The starting design is a 64-residue minibinder that lays three helices and their loops across a largely helical face of its target, an RNA polymerase sigma-70 region 2 domain-containing protein from unclassified Gemmatimonadota.

Target: MRTSEPCDTAGNPEVPDASLVARIATKRDRQALDLLYRRHGGALYDVALGIVPDPVEARRSVAWVFRQAWRTPALFGSTLVPVSAWLVELTRTDACARARNHRSNGNGQIRQAETSRDGVAQRRRAEP

Starting design: SPFAPGSAIFRADLAAAWRSIDSGELPADASPVERTGDPAAVERYVRPALRRLRRRYGRKYGLQ

Computed backbone of the complex, before any changes:
Amino acid sequence: MRTSEPCDTAGNPEVPDASLVARIATKRDRQALDLLYRRHGGALYDVALGIVPDPVEARRSVAWVFRQAWRTPALFGSTLVPVSAWLVELTRTDACARARNHRSNGNGQIRQAETSRDGVAQRRRAEP
Amino acid sequence: SPFAPGSAIFRADLAAAWRSIDSGELPADASPVERTGDPAAVERYVRPALRRLRRRYGRKYGLQ
Repeated sequence: MRTSEPCDTAGNPEVPDASLVARIATKRDRQALDLLYRRHGGALYDVALGIVPDPVEARRSVAWVFRQAWRTPALFGSTLVPVSAWLVELTRTDACARARNHRSNGNGQIRQAETSRDGVAQRRRAEP
Repeated sequence: SPFAPGSAIFRADLAAAWRSIDSGELPADASPVERTGDPAAVERYVRPALRRLRRRYGRKYGLQ
């Protein structure tokens, strides 16, 4: 009886992100990084694109995050924070930096799309 | 999404990341923090995000 489990598919559902990070840290496991990239890359791209609405720059931020997971895996497994949350926050950080460089370098029009005045106008009435 | 795991673009980006890792050379469009060549700079660069995440998940799990 063969439990048709293609290696790439079966590896994803059965391997927690934290285990993948640990395999990178302790064994320099290239497949673990590939799995993280395949599992999270699309969602991270969407996050980056919301910050730097330039598909090329958004891809660069995702690539940067995965290079950091390889170079310094301790960033992703040193706390109770889920790995996916780390990936997202690092993607945002880099995308923000790229958006700033893009504006200062080429006066890109993208920054107008990132003006979230409507979000700021959401008054909280902090005093009950 | 054009960046789904099976897409040619996604595979090319993954391969380029490995070439950068293997050669030790940064891509031409590397982020500013990568260009420093300092691993500690990455930690400083992301420290605000680290603090936000520790506050968010630390309260949930009773950490400070």

The binder's N-terminal loop and helix 1 run from target Tyr45 and Arg59 to Trp70. Short helix 2 meets target Trp64 and nearby arginines, while helix 3 covers target Trp86 and Leu90. Every structure and binding verdict here comes from computation rather than experiment. Swapped residues belong to the binder, and the partners they touch belong to the target. Each candidate is built on the baseline, the best design so far.

## Candidate 1: L26I/E43D

Loop residue Leu26 has no steady partner, and Glu43 in helix 3 only grazes Leu75. Scoring places the pair about level with the baseline in predicted binding, so neither is kept. Neither new residue makes lasting contact, suggesting these peripheral positions tolerate conservative swaps.

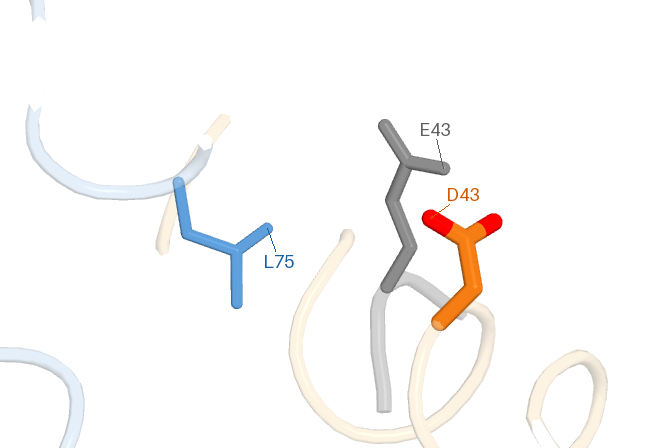
E43D beside target Leu75, with the old side chain gray, the new one orange and target residues blue. Only one of the repeated predictions is pictured each time, with dashes for its possible hydrogen bonds; the text follows the consensus of the predictions, so the two can differ.

## Candidate 2: W18Q/S31I

Trp18 in helix 1 rests against Arg30, Leu33 and Trp70 and hydrogen-bonds to Asp34; loop residue Ser31 touches Trp64. In the screen, these swaps are predicted to weaken binding greatly. No reliable pose emerges. Losing the broad indole surface is a plausible cause, though isoleucine may also crowd the loop.

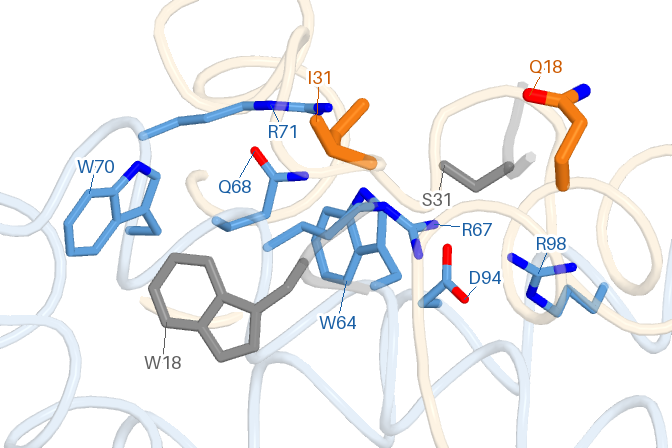
W18Q/S31I laid onto the earlier pose, near target Trp64, Arg67 and Trp70.

## Candidate 3: L14F/E34P

Leu14 in helix 1 contacts Asp34 and Tyr37. Glu34 in helix 2 lies against Trp64, hydrogen-bonds to Gln68 and forms salt bridges with Arg67 and Arg71. The modelled effect on binding is strongly unfavorable. The binder cannot be placed confidently. Proline removes the charge and may distort the helix, while phenylalanine may be too bulky.

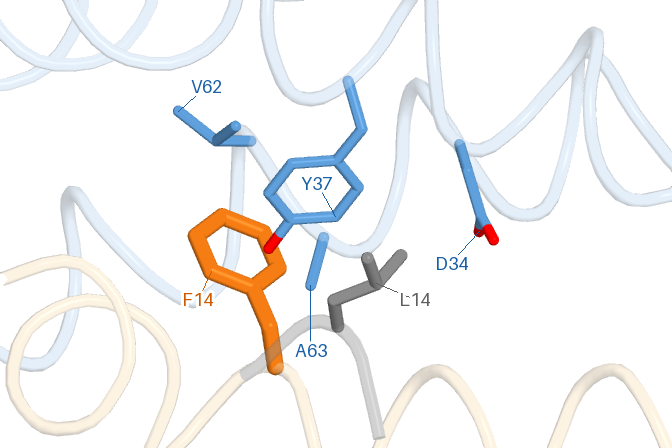
L14F laid onto the earlier pose, near target Asp34 and Tyr37.

## Candidate 4: D29N/L63V

Both sit in loops: Asp29 pairs with Arg60 and makes a backbone hydrogen bond to Arg98, and Leu63 touches Leu80. Per the model, binding moves neither clearly up nor down, and the baseline stays. Asn29 still leans on Arg60 without either bond, and Val63 loses contact. The lost contacts may be dispensable, or offset by binder Phe3 reaching target Tyr37 and Val62.

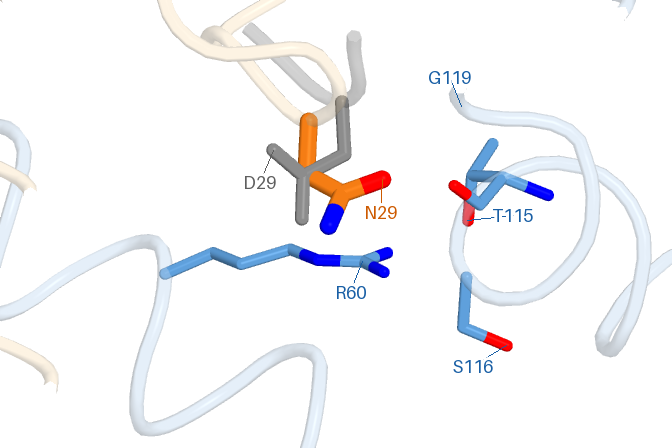
D29N near target Arg60, with the old binder laid onto the new pose.

## Candidate 5: F3E/L14S

Phe3, in the N-terminal loop, lies on Tyr45 and Arg59, while Leu14 meets Asp34 and Tyr37. Predicted binding scores below the baseline. Glu3 finds no steady partner, and Ser14 retains only Tyr37. Both swaps remove nonpolar surface, which probably explains the loss.

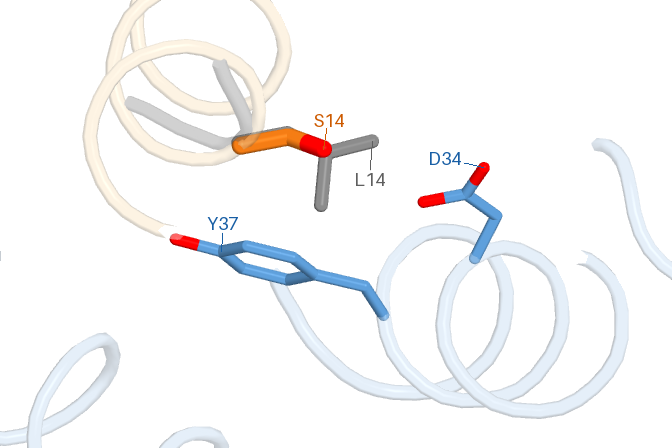
L14S beside target Asp34 and Tyr37.

## Candidate 6: I9A/Y61R

Ile9 in helix 1 contacts Arg59, and Tyr61 in helix 3 contacts Leu80. The screen predicts stronger binding, making this the new baseline. Both new residues merely brush those partners, and binder Leu14 loses target Asp34. These thinner contacts do not explain the gain, and neither swap can be credited alone.

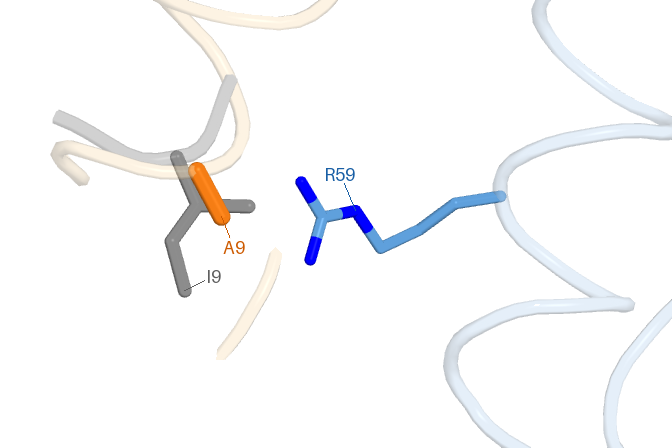
I9A beside target Arg59.

## Candidate 7: S1V/V46L

In this baseline, terminal Ser1 hydrogen-bonds to Asp46, and Val46 in helix 3 sits against Trp64 and Leu90. The predicted effect on binding is unfavorable. Val1 loses the bond, and Leu46 adds Thr93, but binder Ser31 loses a hydrogen bond to target Trp64. The larger leucine may disturb an already snug fit.

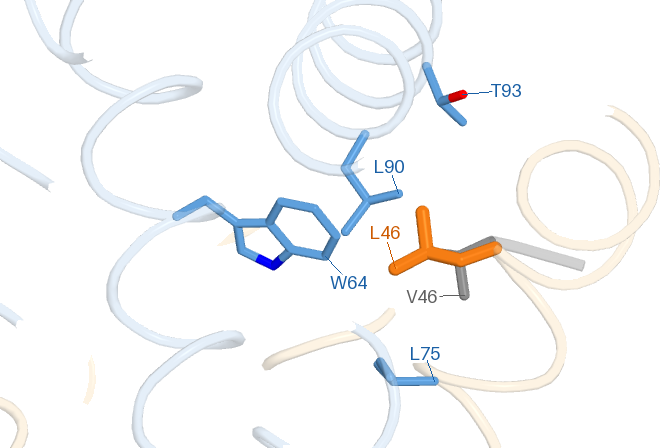
V46L among target Trp64, Leu75, Leu90 and Thr93.

## Candidate 8: L14A/A30E/E34Y

Leu14 touches Tyr37, loop residue Ala30 skims Arg67 and Arg98, and Glu34 ties together Trp64, Arg67, Gln68 and Arg71. Modelled binding moves sharply downward. No dependable pose is found. Tyrosine cannot replace the salt bridges, a likely cost, though either accompanying swap could contribute.

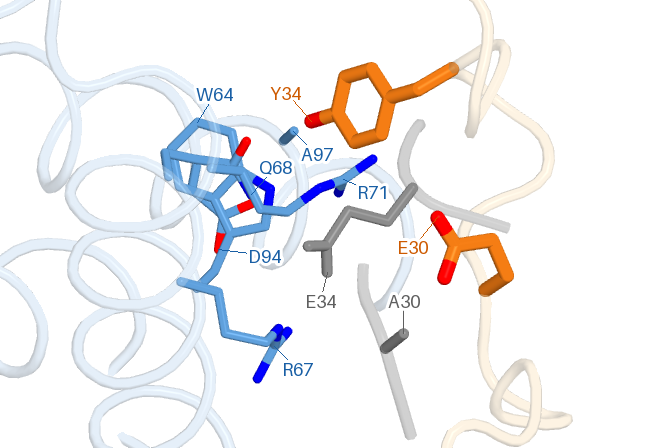
E34Y and A30E laid onto the earlier pose, near target Trp64, Arg67 and Arg71.

## Candidate 9: F10L/E34H/R52L

Phe10 in helix 1 covers Tyr37, Arg38 and Gly41, with a backbone hydrogen bond to Tyr37. Glu34 pairs with Arg67 and Arg71, and Arg52 in helix 3 with Glu89. Scoring puts predicted binding beneath the baseline. Leu10 loses Gly41 and the bond, Leu52 loses contact, and His34 keeps Trp64 but turns toward Asp94 and Arg98. Its new hydrogen bond to Asp94 apparently cannot repay these losses.

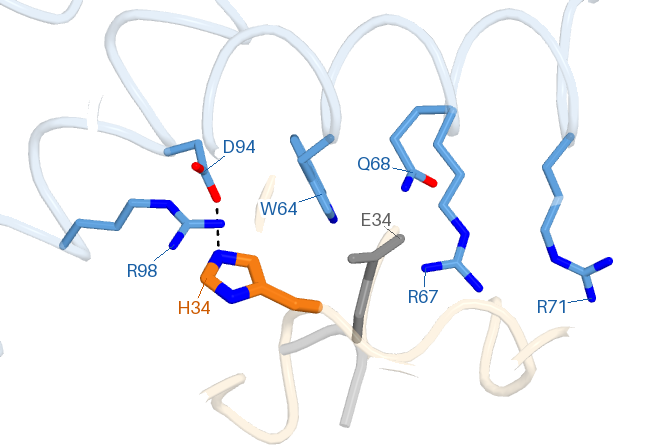
E34H among target Trp64, Arg67, Arg71, Asp94 and Arg98.

## Candidate 10: S7T/L14R/R61Y

Loop residue Ser7 has no steady partner, Leu14 rests on Tyr37, and Arg61 grazes Leu80. These swaps are predicted to weaken binding. Thr7 stays free, and Tyr61 settles on Leu80. Arg14 pairs with Asp34 but approaches positively charged Arg38, and binder Phe10 and Ser31 lose hydrogen bonds. Repulsion and disturbed neighbors may outweigh the new salt bridge.

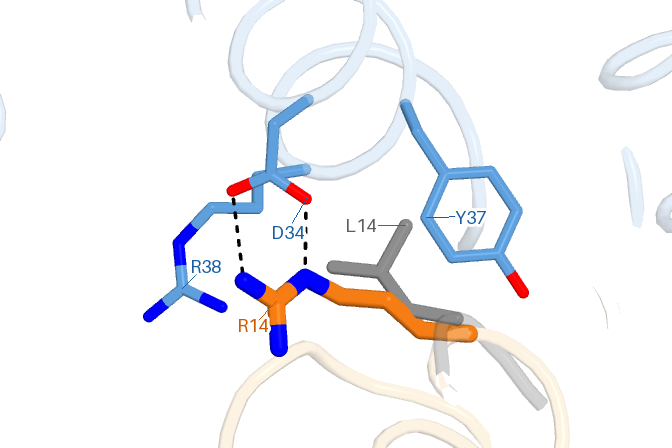
L14R beside target Asp34, Tyr37 and Arg38.

## Candidate 11: P32H/Y45T

Pro32 in helix 2 brushes Asn101. Tyr45 in helix 3 spans Trp64, Thr93 and Ala97 and hydrogen-bonds to Asp94. The computed effect on binding is unfavorable. His32 makes no lasting contact, Thr45 only grazes Thr93, and binder Arg52 loses target Glu89. Threonine is probably too short to stand in for the ring.

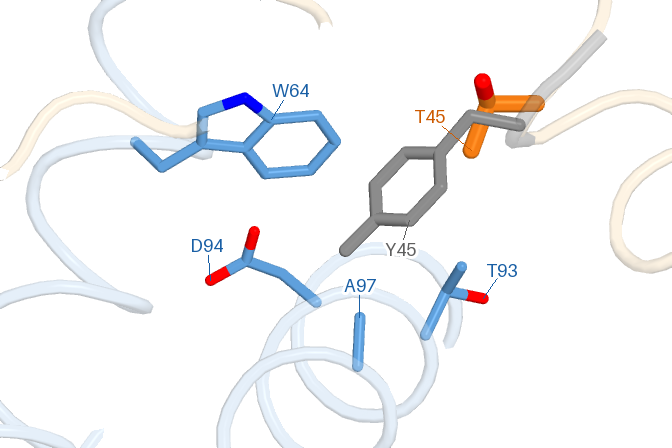
Y45T near target Trp64, Thr93, Asp94 and Ala97.

## Candidate 12: R52M/L53K

In helix 3, Arg52 pairs with Glu89, and Leu53 nestles among Val81, Ala85, Trp86 and Glu89. Per the model, binding drops steeply. Met52 loses contact, while Lys53 takes over the salt bridge but abandons the other partners. This mostly nonpolar pocket seems to need filling more than Glu89 needs a countercharge.

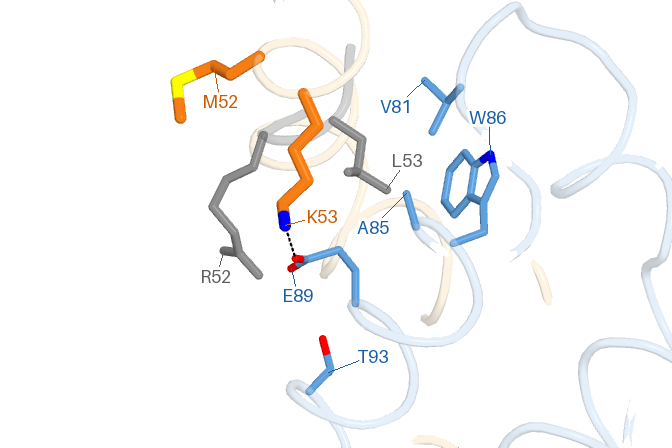
L53K and R52M near target Val81, Ala85, Trp86 and Glu89.

## Candidate 13: A17L/G58A/R61Y

Ala17 in helix 1 and Gly58 in helix 3 lack steady partners, and Arg61 skims Leu80. Predicted binding scores above the baseline, and all three swaps carry forward. Leu17 reaches Phe66 and Arg67, plausibly burying unused surface, although binder Tyr45 loses target Trp64. Ala58 stays off the target but may stabilize its helix, and Tyr61 only brushes Leu80. Their separate contributions are unknown.

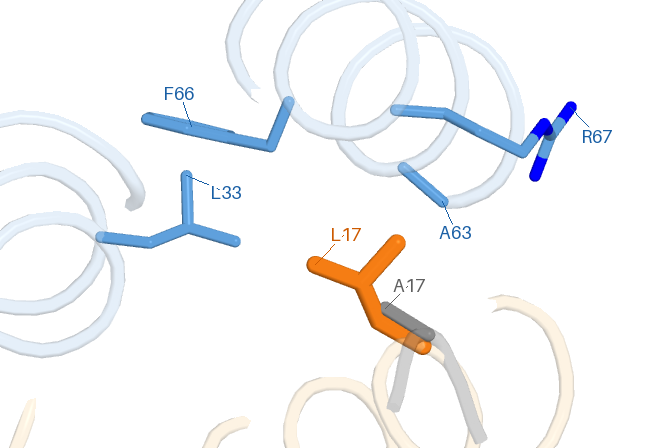
A17L near target Leu33, Ala63, Phe66 and Arg67.

## Candidate 14: F10I/L26Q

Phe10 covers Tyr37, Arg38 and Gly41, while Leu26 grazes Arg67 and Arg71. The screen predicts much weaker binding. Ile10 keeps only Arg38, Gln26 loses contact, and binder Leu17 and Pro27 both leave target Arg67. A branched side chain probably fits the shallow surface at Gly41 less well than a flat ring.

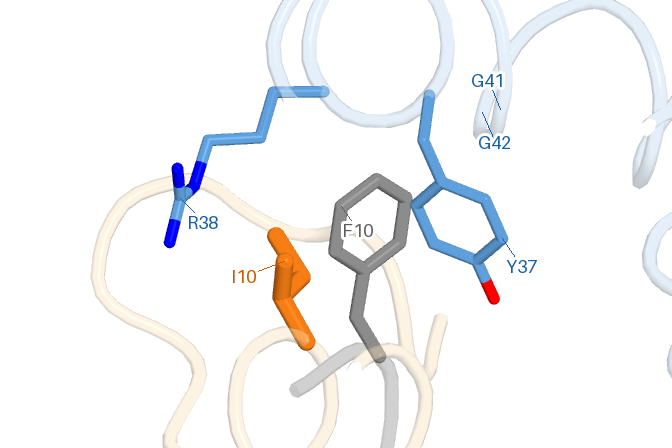
F10I near target Tyr37, Arg38, Gly41 and Gly42.

## Candidate 15: F3H/P5M/E43N

Phe3 lies across Gly41, Tyr45 and Arg59, nearby Pro5 brushes Arg38, and Glu43 contacts Leu75. The expected effect on binding is strongly unfavorable. His3 only skims Asp46, Met5 takes over Tyr45 and Arg59, and Asn43 barely reaches Leu75. The rearranged loop may fit poorly, and binder Glu34 also loses its salt bridge to target Arg71.

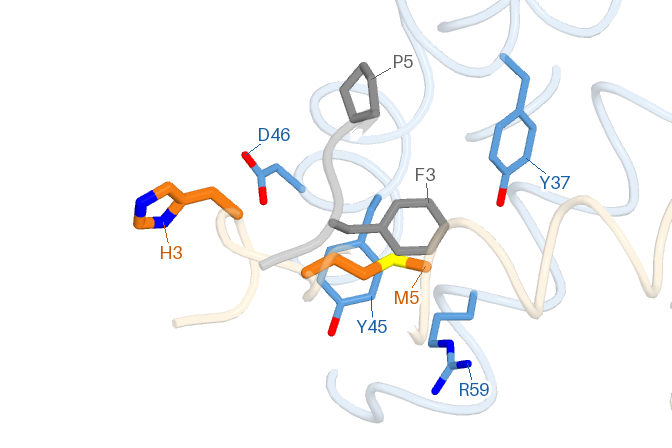
F3H and P5M near target Tyr45, Asp46 and Arg59, with the old binder laid onto the new pose.

## Candidate 16: D29E/P39D/Y57K

Asp29 binds Arg60 and Arg98. In helix 3, Pro39 grazes Thr72, and Tyr57 covers Val81, Pro82 and Ala85. Modelled binding moves downward. Glu29 keeps only Arg60, Lys57 keeps only Val81, and Asp39 pairs with Arg71 as binder Glu34 lets go of it. Trading one salt bridge for another probably gains little, while nonpolar coverage shrinks.

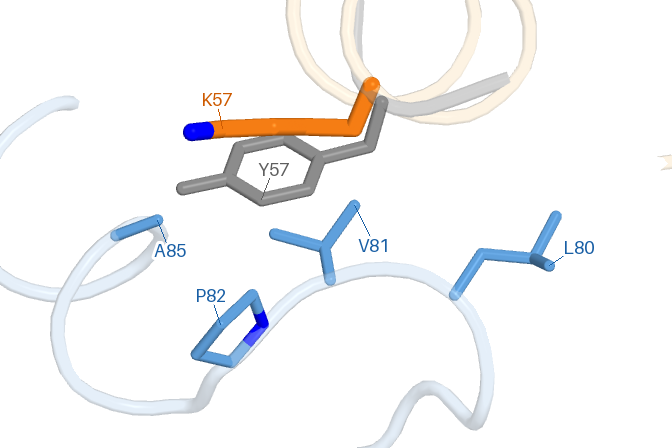
Y57K near target Leu80, Val81, Pro82 and Ala85.

## Candidate 17: D29S/E34V/L50K

Asp29 pairs with Arg60, Glu34 with Arg67 and Arg71, and Leu50 in helix 3 sits against Trp86, Glu89 and Leu90. Scoring ranks predicted binding below the baseline. Ser29 trades its salt bridge for a hydrogen bond, Val34 retains only Trp64, and Lys50 contacts Leu75 and Trp86. Lost charge pairs and a lysine on nonpolar surface are both plausible costs.

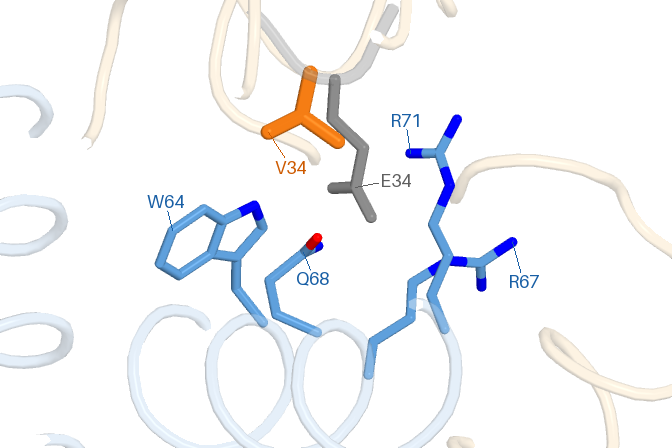
E34V among target Trp64, Arg67, Gln68 and Arg71.

## Candidate 18: F10Y/E34D/V42K

Phe10 covers Tyr37, Arg38 and Gly41, Glu34 bridges Arg67 and Arg71, and Val42 in helix 3 touches Gln68. The screen predicts weaker binding. Tyr10 loses Gly41 and the backbone bond, and Lys42 brings like charge near Arg71. Binder Asp34 keeps its hydrogen bonds to target Trp64 and Gln68 but neither salt bridge, suggesting that reach matters as well as charge.

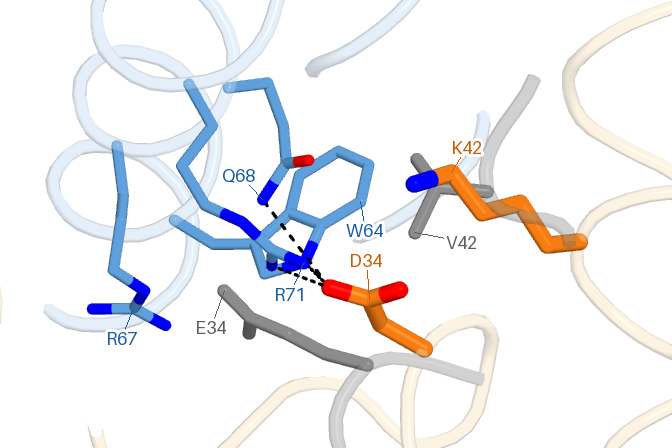
E34D and V42K near target Trp64, Arg67, Gln68 and Arg71.

## Candidate 19: F3L/L50F

Phe3 rests on Gly41, Tyr45 and Arg59, and Leu50 on Trp86, Glu89 and Leu90. The predicted effect on binding is unfavorable. Leu3 exchanges Gly41 for Val62, Phe50 keeps the same partners, and binder Glu34 loses target Arg71. Both swaps stay hydrophobic, so shape probably matters too.

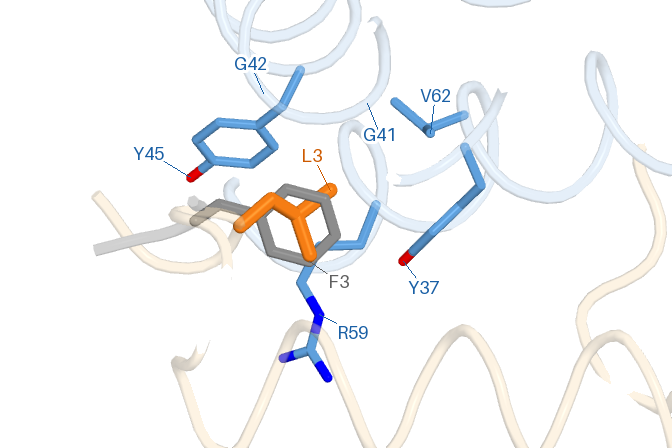
F3L near target Gly41, Tyr45, Arg59 and Val62.

## What this target wants

The best design is candidate 13, with a confidently modelled interface and far better predicted binding than the start. It carries I9A/A17L/G58A, with position 61 back to tyrosine.

Final design: SPFAPGSAAFRADLAALWRSIDSGELPADASPVERTGDPAAVERYVRPALRRLRRRYARKYGLQ

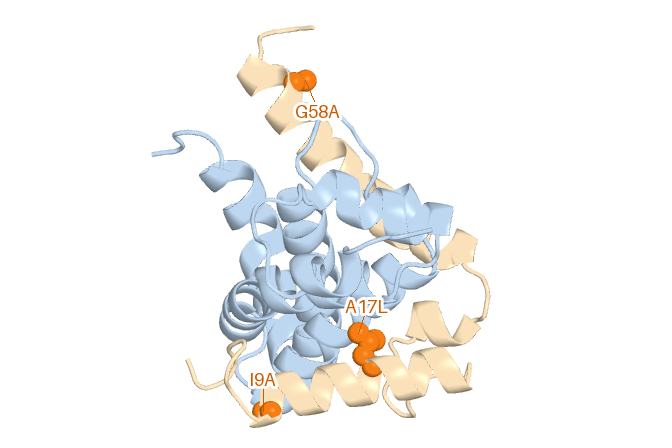
The final complex, with the target pale blue, the binder pale orange and side chains that differ from the start as orange spheres.

Because swaps always came in groups, the preferences at single positions are inferences. The predictions favor phenylalanine at binder positions 3 and 10, flanking target Gly41, and tryptophan at 18 against target Leu33 and Trp70. Between these anchors, leucines at 14 and 17 cover target Tyr37 and Phe66. Along helix 3, they favor binder Val46, Leu50 and Leu53 on the largely nonpolar surface around target Trp86 and Leu90, with tyrosines at 45 and 57.

Among charged residues, binder Glu34 has the strongest support: it reaches target Arg67 and Arg71, and every candidate replacing it is predicted to bind worse. Binder Asp13 and Asp22 also pair with target arginines but are untested, while the salt bridge from binder Asp29 appears more negotiable.

The predictions disfavor shrinking the aromatic anchors, placing lysine on the nonpolar patch, and adding positive charge beside target Arg38 or Arg71. A new salt bridge does not appear to repay lost packing.